# An antibody Fv against ribosomal protein L31

The starting design was an antibody Fv, a pair of heavy and light variable domains, set against eukaryotic 60S ribosomal protein L31.

Target sequence: MPAQTPKTTKTGEKKKSTRQLTGVELTVHVAKLIHKVSFKQRAPRAVKEIKKLATQRFKTSDVRLEPKLNKHIWSKGIKGCPTRIRVKMQRKRNEDEDAKEKFYTLVSHVPVPTFTGLLTASSFD

Starting design: VH: QVQLKESGPGILQPSQTLSLTCSFSGFSLDDSALYISWIRQPSGKGLEWLAHIEDDDFKYYNPSLKSRLKISKDTSNNQVFLKITSVDTADTATYYCVQDGGEYWGQGTSVTVSS VL: DIVLTQSPGSLAVSLGQRATISCRASESVIEYGDNELHWYQQKPGQPPKLLIYRASTRASGIPDRFSGSGSRTDFTLTINPVEADDVATYYCQQDKGDIPTFGAGTKLEIK

Folding the sequences together gives this model.
């Protein structure tokens, strides 16, 4: 019997060897994500790029922004948005039985007094 | 409606400090998620990025020139400044200020370091 | 620093034909899942003008005859058809991470 990583690694003991990302807190450098984008499109583009970043990290197409985060992104009007935003991204179980995906990603605002020296913090189950 | 305009000394001597000012309008650095950058171009040659600064005062410098560069801003007057210390003839170029987040360039200011 | 190598250094193209300009990066320019590779046009006596950002997205006001393609390390700017107004030097630029760099430029002429 050749050694292999069994599909059953998702049970009990094997869970440790296949850790899944469940949360990330990071500083989103919005200026970088939306640079070269016209002023009329900055806040909407920032929302799109933040969702794309969450999808890339958690491999979910269903990404939801908490209302407080969305309000913060739009806080400088249509033409502007914050240069940096501290966010928390969390994988959540989708409670809708008919959902195409079992999980969605929730993105929330983490208010901070400064961005200097903040590092990305990851959580696993 | 976005405009950027560079100003500088035109001509200076080796070992002096080059001081450049970028004055801009049509946006506020405090309200936008963007950079203001300095880029230079010697006559007939390519483009060289020097530094940039963001509205939250993060600053970035070209590593090959870092010890000679200082970037700063005066947000209330819509100005960004660049200083280059200890200039020599290799610093002769057209200097541009650029809004990297918004695709806008100034017309450039010519600087000659004469020997 | 990421080195960008453009080819050719200069290019002569007849009006109405296709021009193709290459840019190769010394390492991947992907950041946040996008190719951070941009194209600029600089006409004589003028500042550079953004044509294409993130490899393939045209900047505001740029006609369809300019297009960009490629990924990771290998990128192409295509001008089709070439018009007289396209006489310029074309630069690629990357800004992955903190230190942007430019290619050496490709000079387009009409033959």
């Amino acid at each position: 019997m050749p050694a292999q990583t069994p599909k059953t690694t998702k049970t009990g003991e094997k869970k440790k060897s296949t850790r899944q990302l469940t949360g990330v807190e990071l500083t989103v450098h919005v200026a970088k994500l939306i640079h070269k984008v016209s002023f009329k499109q900055r806040a909407p583009r920032a929302v799109k790029e933040i969702k794309k970043l969450a999808t890339q990290r958690f491999k979910t197409s269903d990404v939801r922004l908490e209302p407080k985060l969305n309000k913060h992104i739009w806080s400088k009007g249509i033409k502007g948005c914050p240069t940096r935003i501290r966010v928390k991204m969390q994988r959540k179980r989708n409670e809708d039985e008919d959902a195409k995906e079992k999980f969605y990603t929730l993105v929330s605002h983490v208010p901070v007094p400064t961005f200097t020296g903040l590092l990305t913090a990851s959580s696993f189950d | 409606q976005v405009q950027l305009k560079e100003s500088g000394p035109g001509i200076l001597q080796p070992s002096q400090t080059l001081s450049l000012t970028c004055s801009f309008s049509g946006f506020s650095l405090d309200d936008s998620a963007l950079y203001i950058s300095w880029i230079r171009q010697p006559s007939g040659k390519g483009l060289e990025w020097l530094a940039h600064i963001e509205d939250d005062d993060f600053k970035y410098y070209n590593p090959s020139l870092k010890s000679r560069l200082k970037i700063s801003k005066d947000t209330s007057n819509n100005q960004v400044f660049l200083k280059i210390t200890s200039v020599d003839t290799a610093d002769t170029a057209t200097y541009y200020c650029v809004q990297d987040g918004g695709e806008y360039w100034g017309q450039g200011t010519s600087v000659t370091v004469s020997s | 620093d990421i080195v960008l190598t453009q080819s050719p250094g200069s290019l002569a193209v007849s009006l109405g034909q296709r021009a193709t300009i290459s840019c190769r990066a010394s390492e991947s320019v992907i950041e946040y899942g996008d190719n951070e590779l941009h194209w600029y046009q600089q006409k004589p006596g003028q500042p550079p003008k953004l044509l294409i950002y993130r490899a393939s997205t045209r900047a505001s006001g740029i006609p369809d005859r300019f297009s960009g393609s490629g990924s990771r390390t290998d990128f192409t700017l295509t001008i089709n058809p070439v018009e007289a107004d396209d006489v310029a030097t074309y630069y690629c630029q990357q800004d992955k991470g903190d230190i942007p760099t430019f290619g050496a430029g490709t000079k387009l002429e009409i033959k």

Residues are numbered sequentially along each chain. All structures and effects on binding described here were computed, and none was measured.

The heavy chain lay against target A31, F39 and the stretch from C81 to R84. The light chain covered target K32, L33, H35 and K36. Each mutant was made from the running best, initially this design, and compared with it.

## Aromatic contacts and the heavy CDR-H3 loop

Heavy F27V/light Y32I was far less likely to bind, by the model. Heavy F27 had rested against target F39, and light Y32 against target L33 and L53, but the mutant could not be placed reliably. Shorter, branched side chains may not reach these hydrophobic surfaces, though neither substitution could be blamed individually.

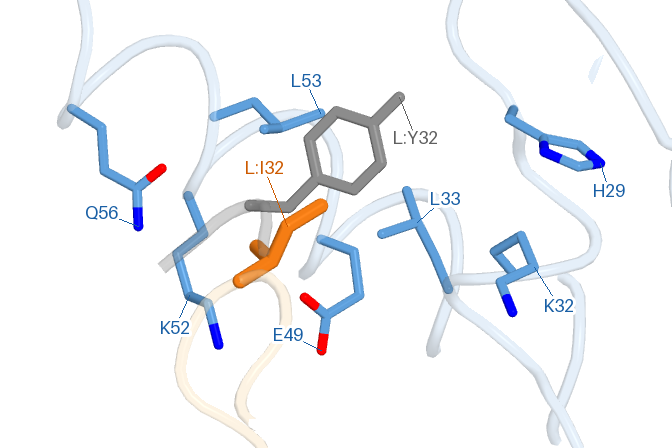
Light Y32I near target L33 and L53, with the old side chain gray, the new one orange and target residues blue. These views use one predicted model apiece and draw its polar contacts as dashes; the text counts only contacts that most of the models share.

With heavy D100N, predicted binding became less likely. The aspartate had only grazed target H35 and K36, and the asparagine version had no dependable position. Removing a negative charge near a lysine may have cost some attraction even without close contact.

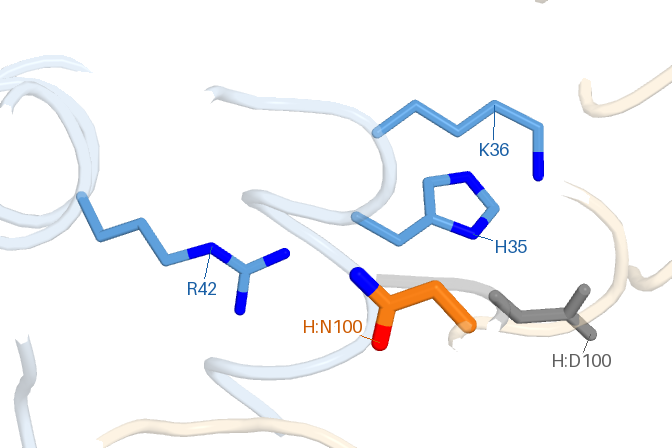
Heavy D100N with target H35, K36 and R42.

## Around target T83, and the light CDR-L2 loop

Heavy D55S made binding more likely in the model and became the running best. The aspartate had hydrogen-bonded to target T83, which serine only brushed. However, heavy D56 now settled against that threonine, and light Y32 gained contact with target H29, including a backbone hydrogen bond. A small neutral residue may have eased crowding of charge between heavy E54 and D56.

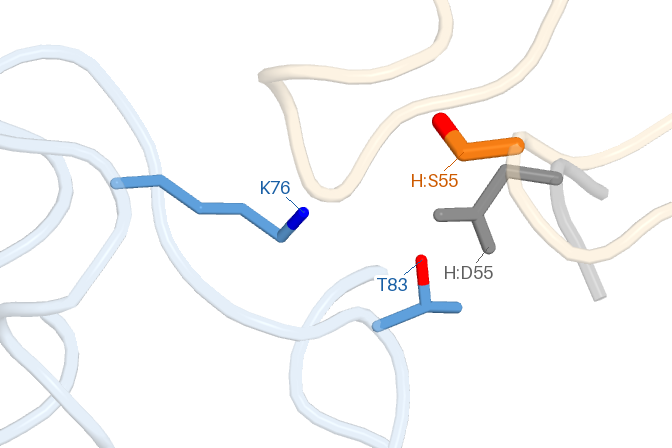
Heavy D55S with target K76 and T83.

The model rated heavy A33N/light A59E far less likely to bind. Heavy A33 had nestled among target A31, C81 and T83, its backbone hydrogen-bonding to target R42 and C81, whereas light A59 had no consistent partner. The mutant's placement was uncertain, and the pair alone could not show which substitution mattered.

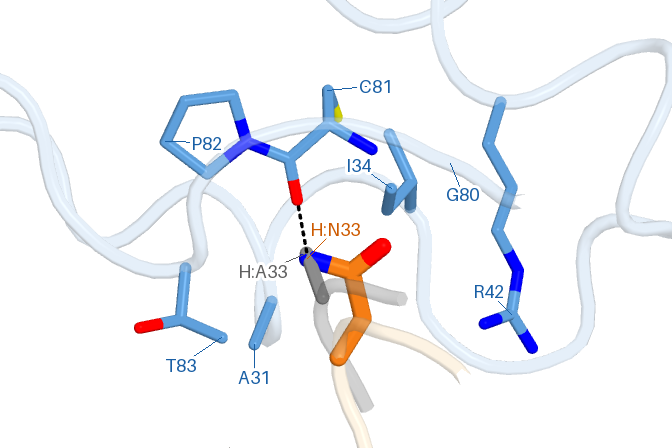
Heavy A33N with target A31, R42, C81 and T83.

Heavy A33N by itself was also far less likely to bind, by the model. No convincing arrangement replaced alanine's snug fit. The larger, polar asparagine probably could not sit there without disturbing the backbone hydrogen bonds.

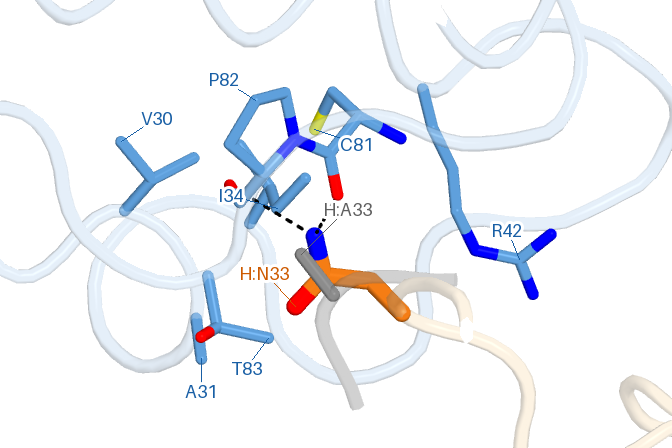
Heavy A33N alone, with target A31, I34, C81 and T83.

Light A59E alone likewise left binding far less likely in the prediction. Alanine had made no lasting contact and the mutant had no reliable pose, so the contacts did not explain the loss.

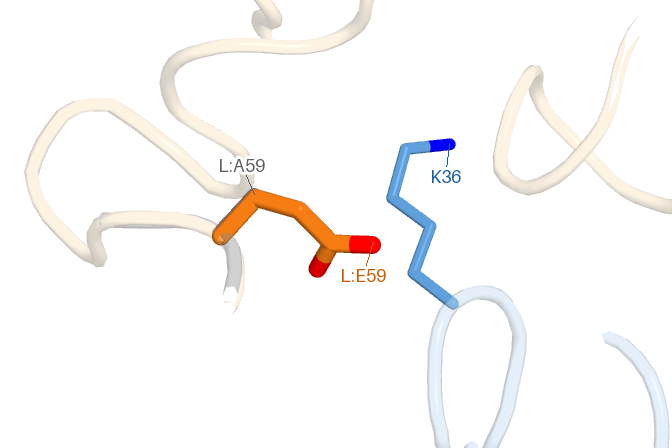
Light A59E near target K36, with the variant laid onto the earlier design's pose.

## The heavy chain facing target R84 and K76

For heavy E54W, the model judged binding far less likely. Glutamate had formed a hydrogen bond to target H29 and a salt bridge with target R84, while the mutant found no settled position. Tryptophan is bulky and uncharged, which presumably suited this polar site poorly.

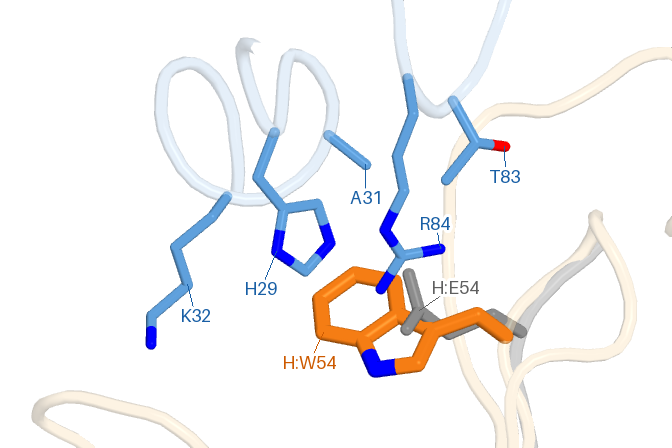
Heavy E54W with target H29, T83 and R84.

Heavy Y60E came out far less likely to bind in the calculation. Tyrosine had hydrogen-bonded to target R84, and the model could not dock the mutant with confidence. Glutamate might seem a natural partner for arginine, but it is shorter than tyrosine and would add charge to an already acidic loop.

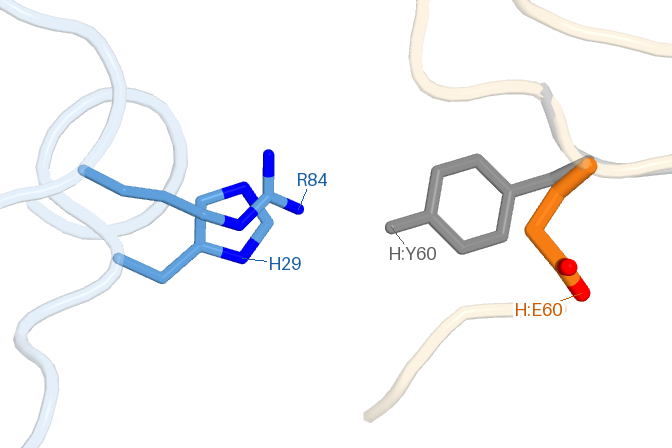
Heavy Y60E near target H29 and R84, with the variant laid onto the earlier design's pose.

Predicted binding was far less likely with heavy D31S. The aspartate had only skimmed target K76, G80 and C81, yet the mutant had no trustworthy placement. Lost attraction to the lysine was possible, but such faint contacts did not account for so large an effect.

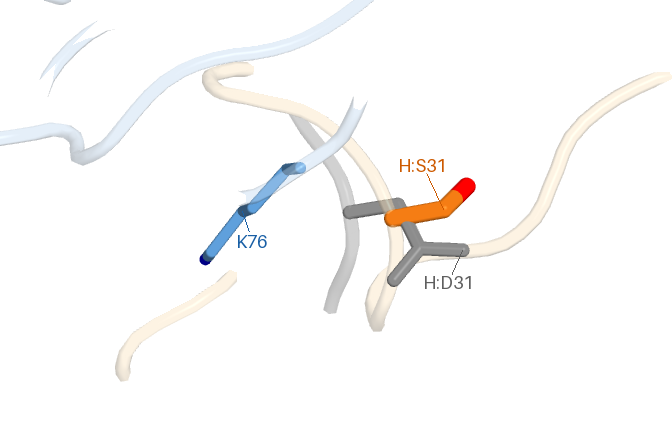
Heavy D31S with target K76.

## The light chain facing target K32 and K36

Light E36F/A59E was more likely to bind, by the model, and became the running best. Light E36 had hydrogen-bonded to target H35; phenylalanine instead lay against target K32, probably using the lysine's hydrocarbon stem. Light E59 just reached target K36.

The heavy chain adjusted too. Heavy Y35 gained contact with target A31, and heavy E54 added a hydrogen bond to target T83 and closer contact with target R84. Heavy D56 and Y60 lost their bonds to that arginine, and heavy D30 lost its backbone bond to target K76. Light A59E had been unfavorable alone, so its effect evidently depended on context. Light E36F was never tested separately.

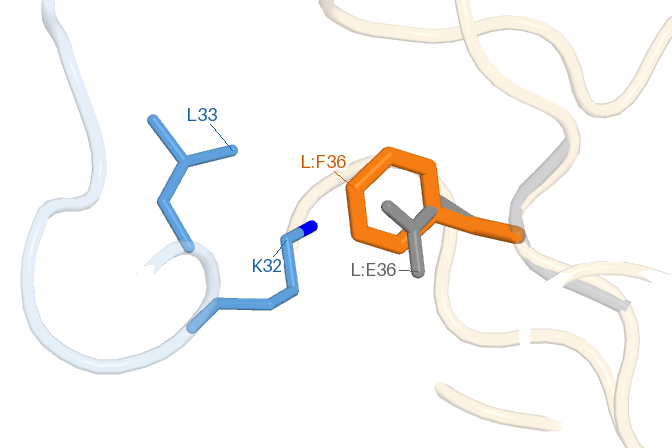
Light E36F with target K32 and L33, with the old binder laid onto the new pose.

Light S60G was about as likely to bind as the running best, by the model, and was not kept. Neither serine nor glycine held a contact with the target, consistent with a position outside the interface.

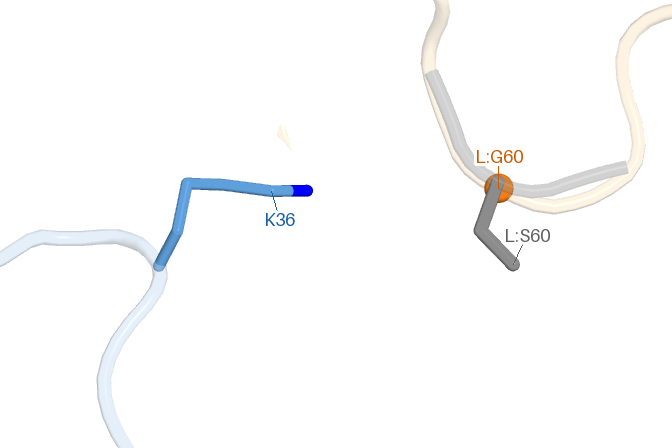
Light S60G near target K36.

## Both chains around target H29

On this newer background, heavy E54W was again predicted to be far less likely to bind. Glutamate now hydrogen-bonded to target H29 and T83 while pairing with target R84. The mutant's position was unresolved, plausibly because tryptophan could not reproduce that network.

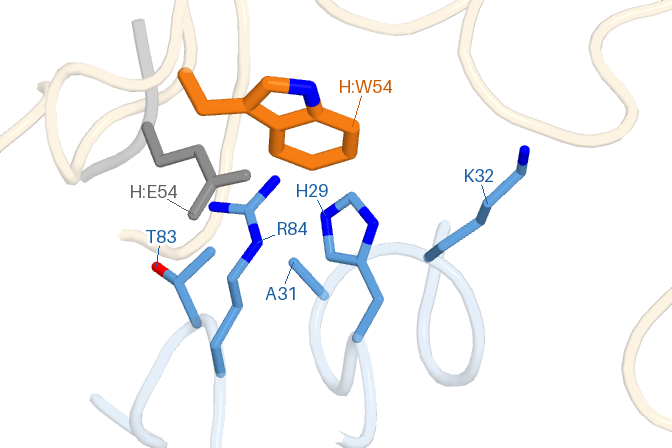
Heavy E54W with target H29, T83 and R84.

Light Y32F/G97R made binding far less likely in the model. Light Y32 had hydrogen-bonded to the backbone of target T27 and H29 and leaned on target V28, L33 and L53. The backbone of light G97 had bonded to target K32. No reliable complex emerged. Phenylalanine lacks tyrosine's hydroxyl, and arginine brings bulk and positive charge near a lysine, so either could have been responsible.

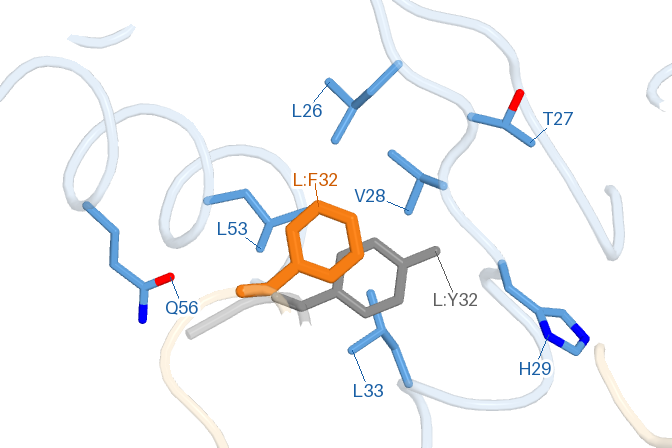
Light Y32F near target T27, H29, L33 and L53, with the variant laid onto the earlier design's pose.

## The heavy CDR-H1 and CDR-H2 loops

With heavy D30S, the model found binding more likely, and this mutant became the running best. Neither side chain kept a contact with the target. Elsewhere, heavy F27 and L34 regained contact with target F39, and light R54 regained a hydrogen bond to the backbone of target L33. The benefit therefore seemed indirect, perhaps through the way the loop sat.

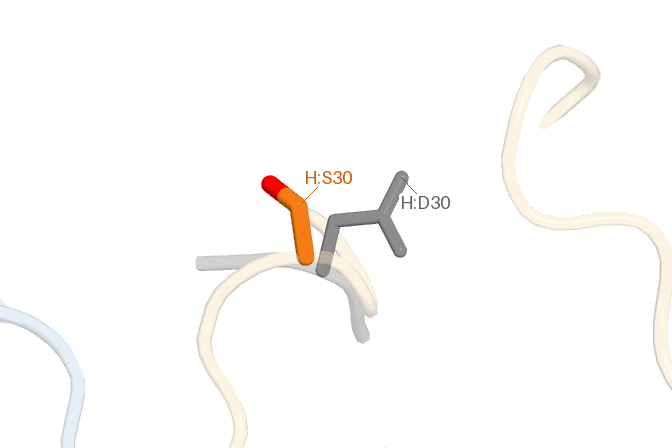
Heavy D30S, with no target residue close enough to be drawn.

Heavy A33N/E54W was far less likely to bind, by the model. Alanine had touched target C81 and bonded through its backbone to target R42, while glutamate had linked target H29, T83 and R84. The mutant could not be positioned with confidence, echoing each substitution on its own.

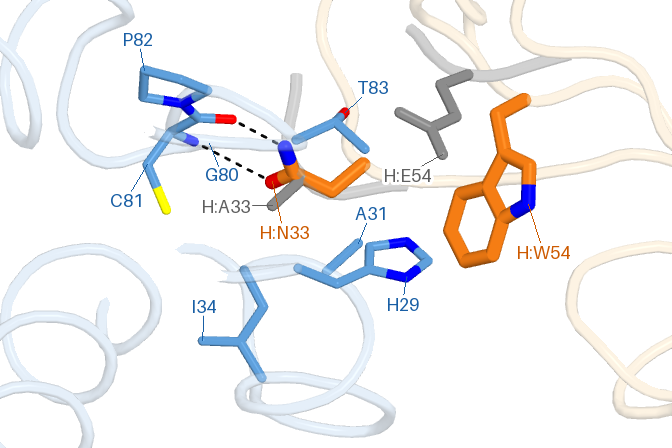
Heavy A33N/E54W with target H29, A31, C81 and T83.

The calculation also made heavy E54W/Y60E far less likely to bind. Heavy Y60 no longer had a regular partner, but heavy E54 still held its polar network, and the mutant's pose was uncertain. A glutamate at heavy position 60 apparently could not stand in for the one removed.

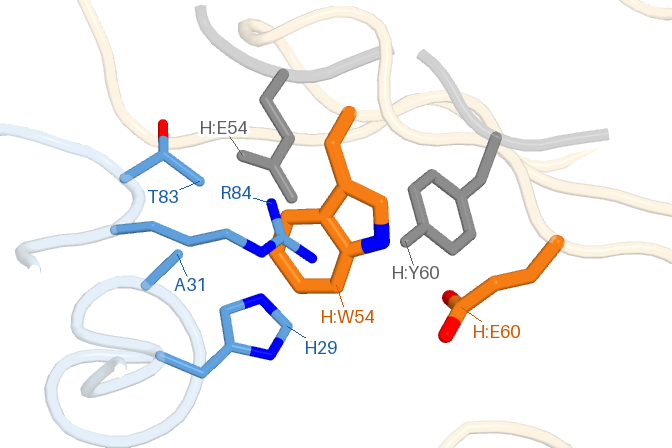
Heavy E54W/Y60E with target H29, T83 and R84.

For heavy A33N/S55D, modelled binding was far less likely. Heavy N33, replacing alanine's contacts with target R42 and C81, hydrogen-bonded to the backbone of target A31, C81 and P82. Heavy D55 formed a salt bridge with target K76, where serine had merely brushed target T83. But the pose shifted: heavy E54 lost its close fit against target R84, and heavy D56 its fit against target P82 and T83. The new bonds seemed to cost more than they gave, though the two substitutions' shares could not be separated.

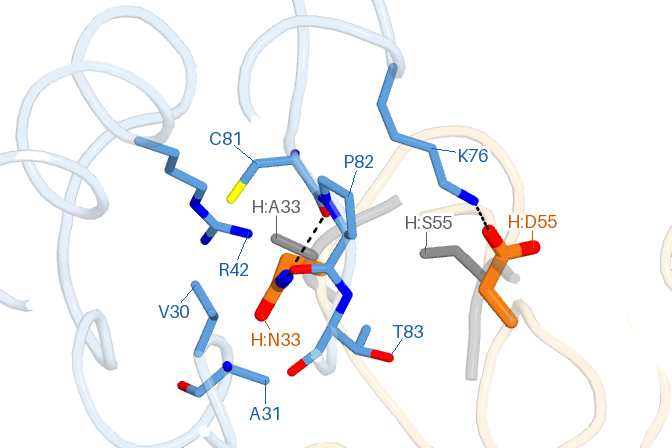
Heavy A33N/S55D with target A31, K76, C81, P82 and T83.

## The whole interface

The overall best carried heavy D30S/D55S and light E36F/A59E. By the model it was far more likely to bind than the starting design, and its interface was predicted with moderate confidence.

Final design: VH: QVQLKESGPGILQPSQTLSLTCSFSGFSLSDSALYISWIRQPSGKGLEWLAHIESDDFKYYNPSLKSRLKISKDTSNNQVFLKITSVDTADTATYYCVQDGGEYWGQGTSVTVSS VL: DIVLTQSPGSLAVSLGQRATISCRASESVIEYGDNFLHWYQQKPGQPPKLLIYRASTRESGIPDRFSGSGSRTDFTLTINPVEADDVATYYCQQDKGDIPTFGAGTKLEIK

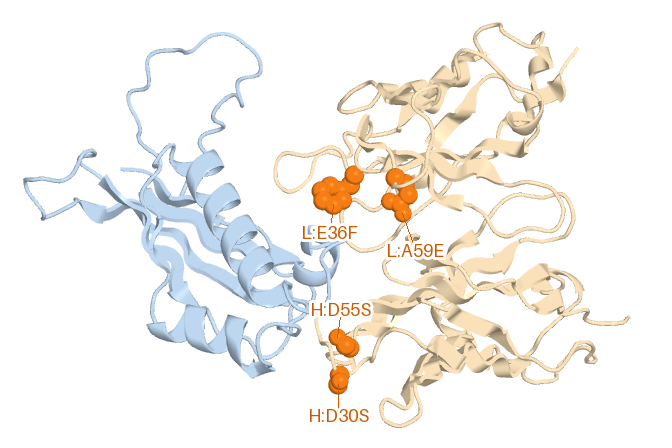
The final complex, with the target pale blue, the binder pale orange and side chains that differ from the start as orange spheres.

The predictions favored a binder that meets this basic surface with well-placed acids. Heavy E54, which bridged target H29, T83 and R84, had the clearest support. In the final complex, heavy D56 also paired with target K76, light E31 with target K32, light D98 with target R84, and heavy E103 and light E59 with target K36. Heavy D31 and D100 were worth keeping despite their faint contacts, but serine was preferred to aspartate at heavy positions 30 and 55.

Close fit appeared to supply the rest, with a small alanine at heavy 33 against target C81 and a tyrosine at heavy 60. Aromatic side chains covered the nonpolar surfaces: heavy F27 on target F39, light F36 on target K32, and light Y32 on target L33 and L53, with its hydroxyl reaching the target backbone. These three were only ever changed in pairs, so their individual worth remained uncertain.

The predictions argued against asparagine at heavy 33, tryptophan at heavy 54, glutamate at heavy 60, and light A59E without light E36F. They favored charge and hydrogen bonds where these preserved the fit of the surrounding interface.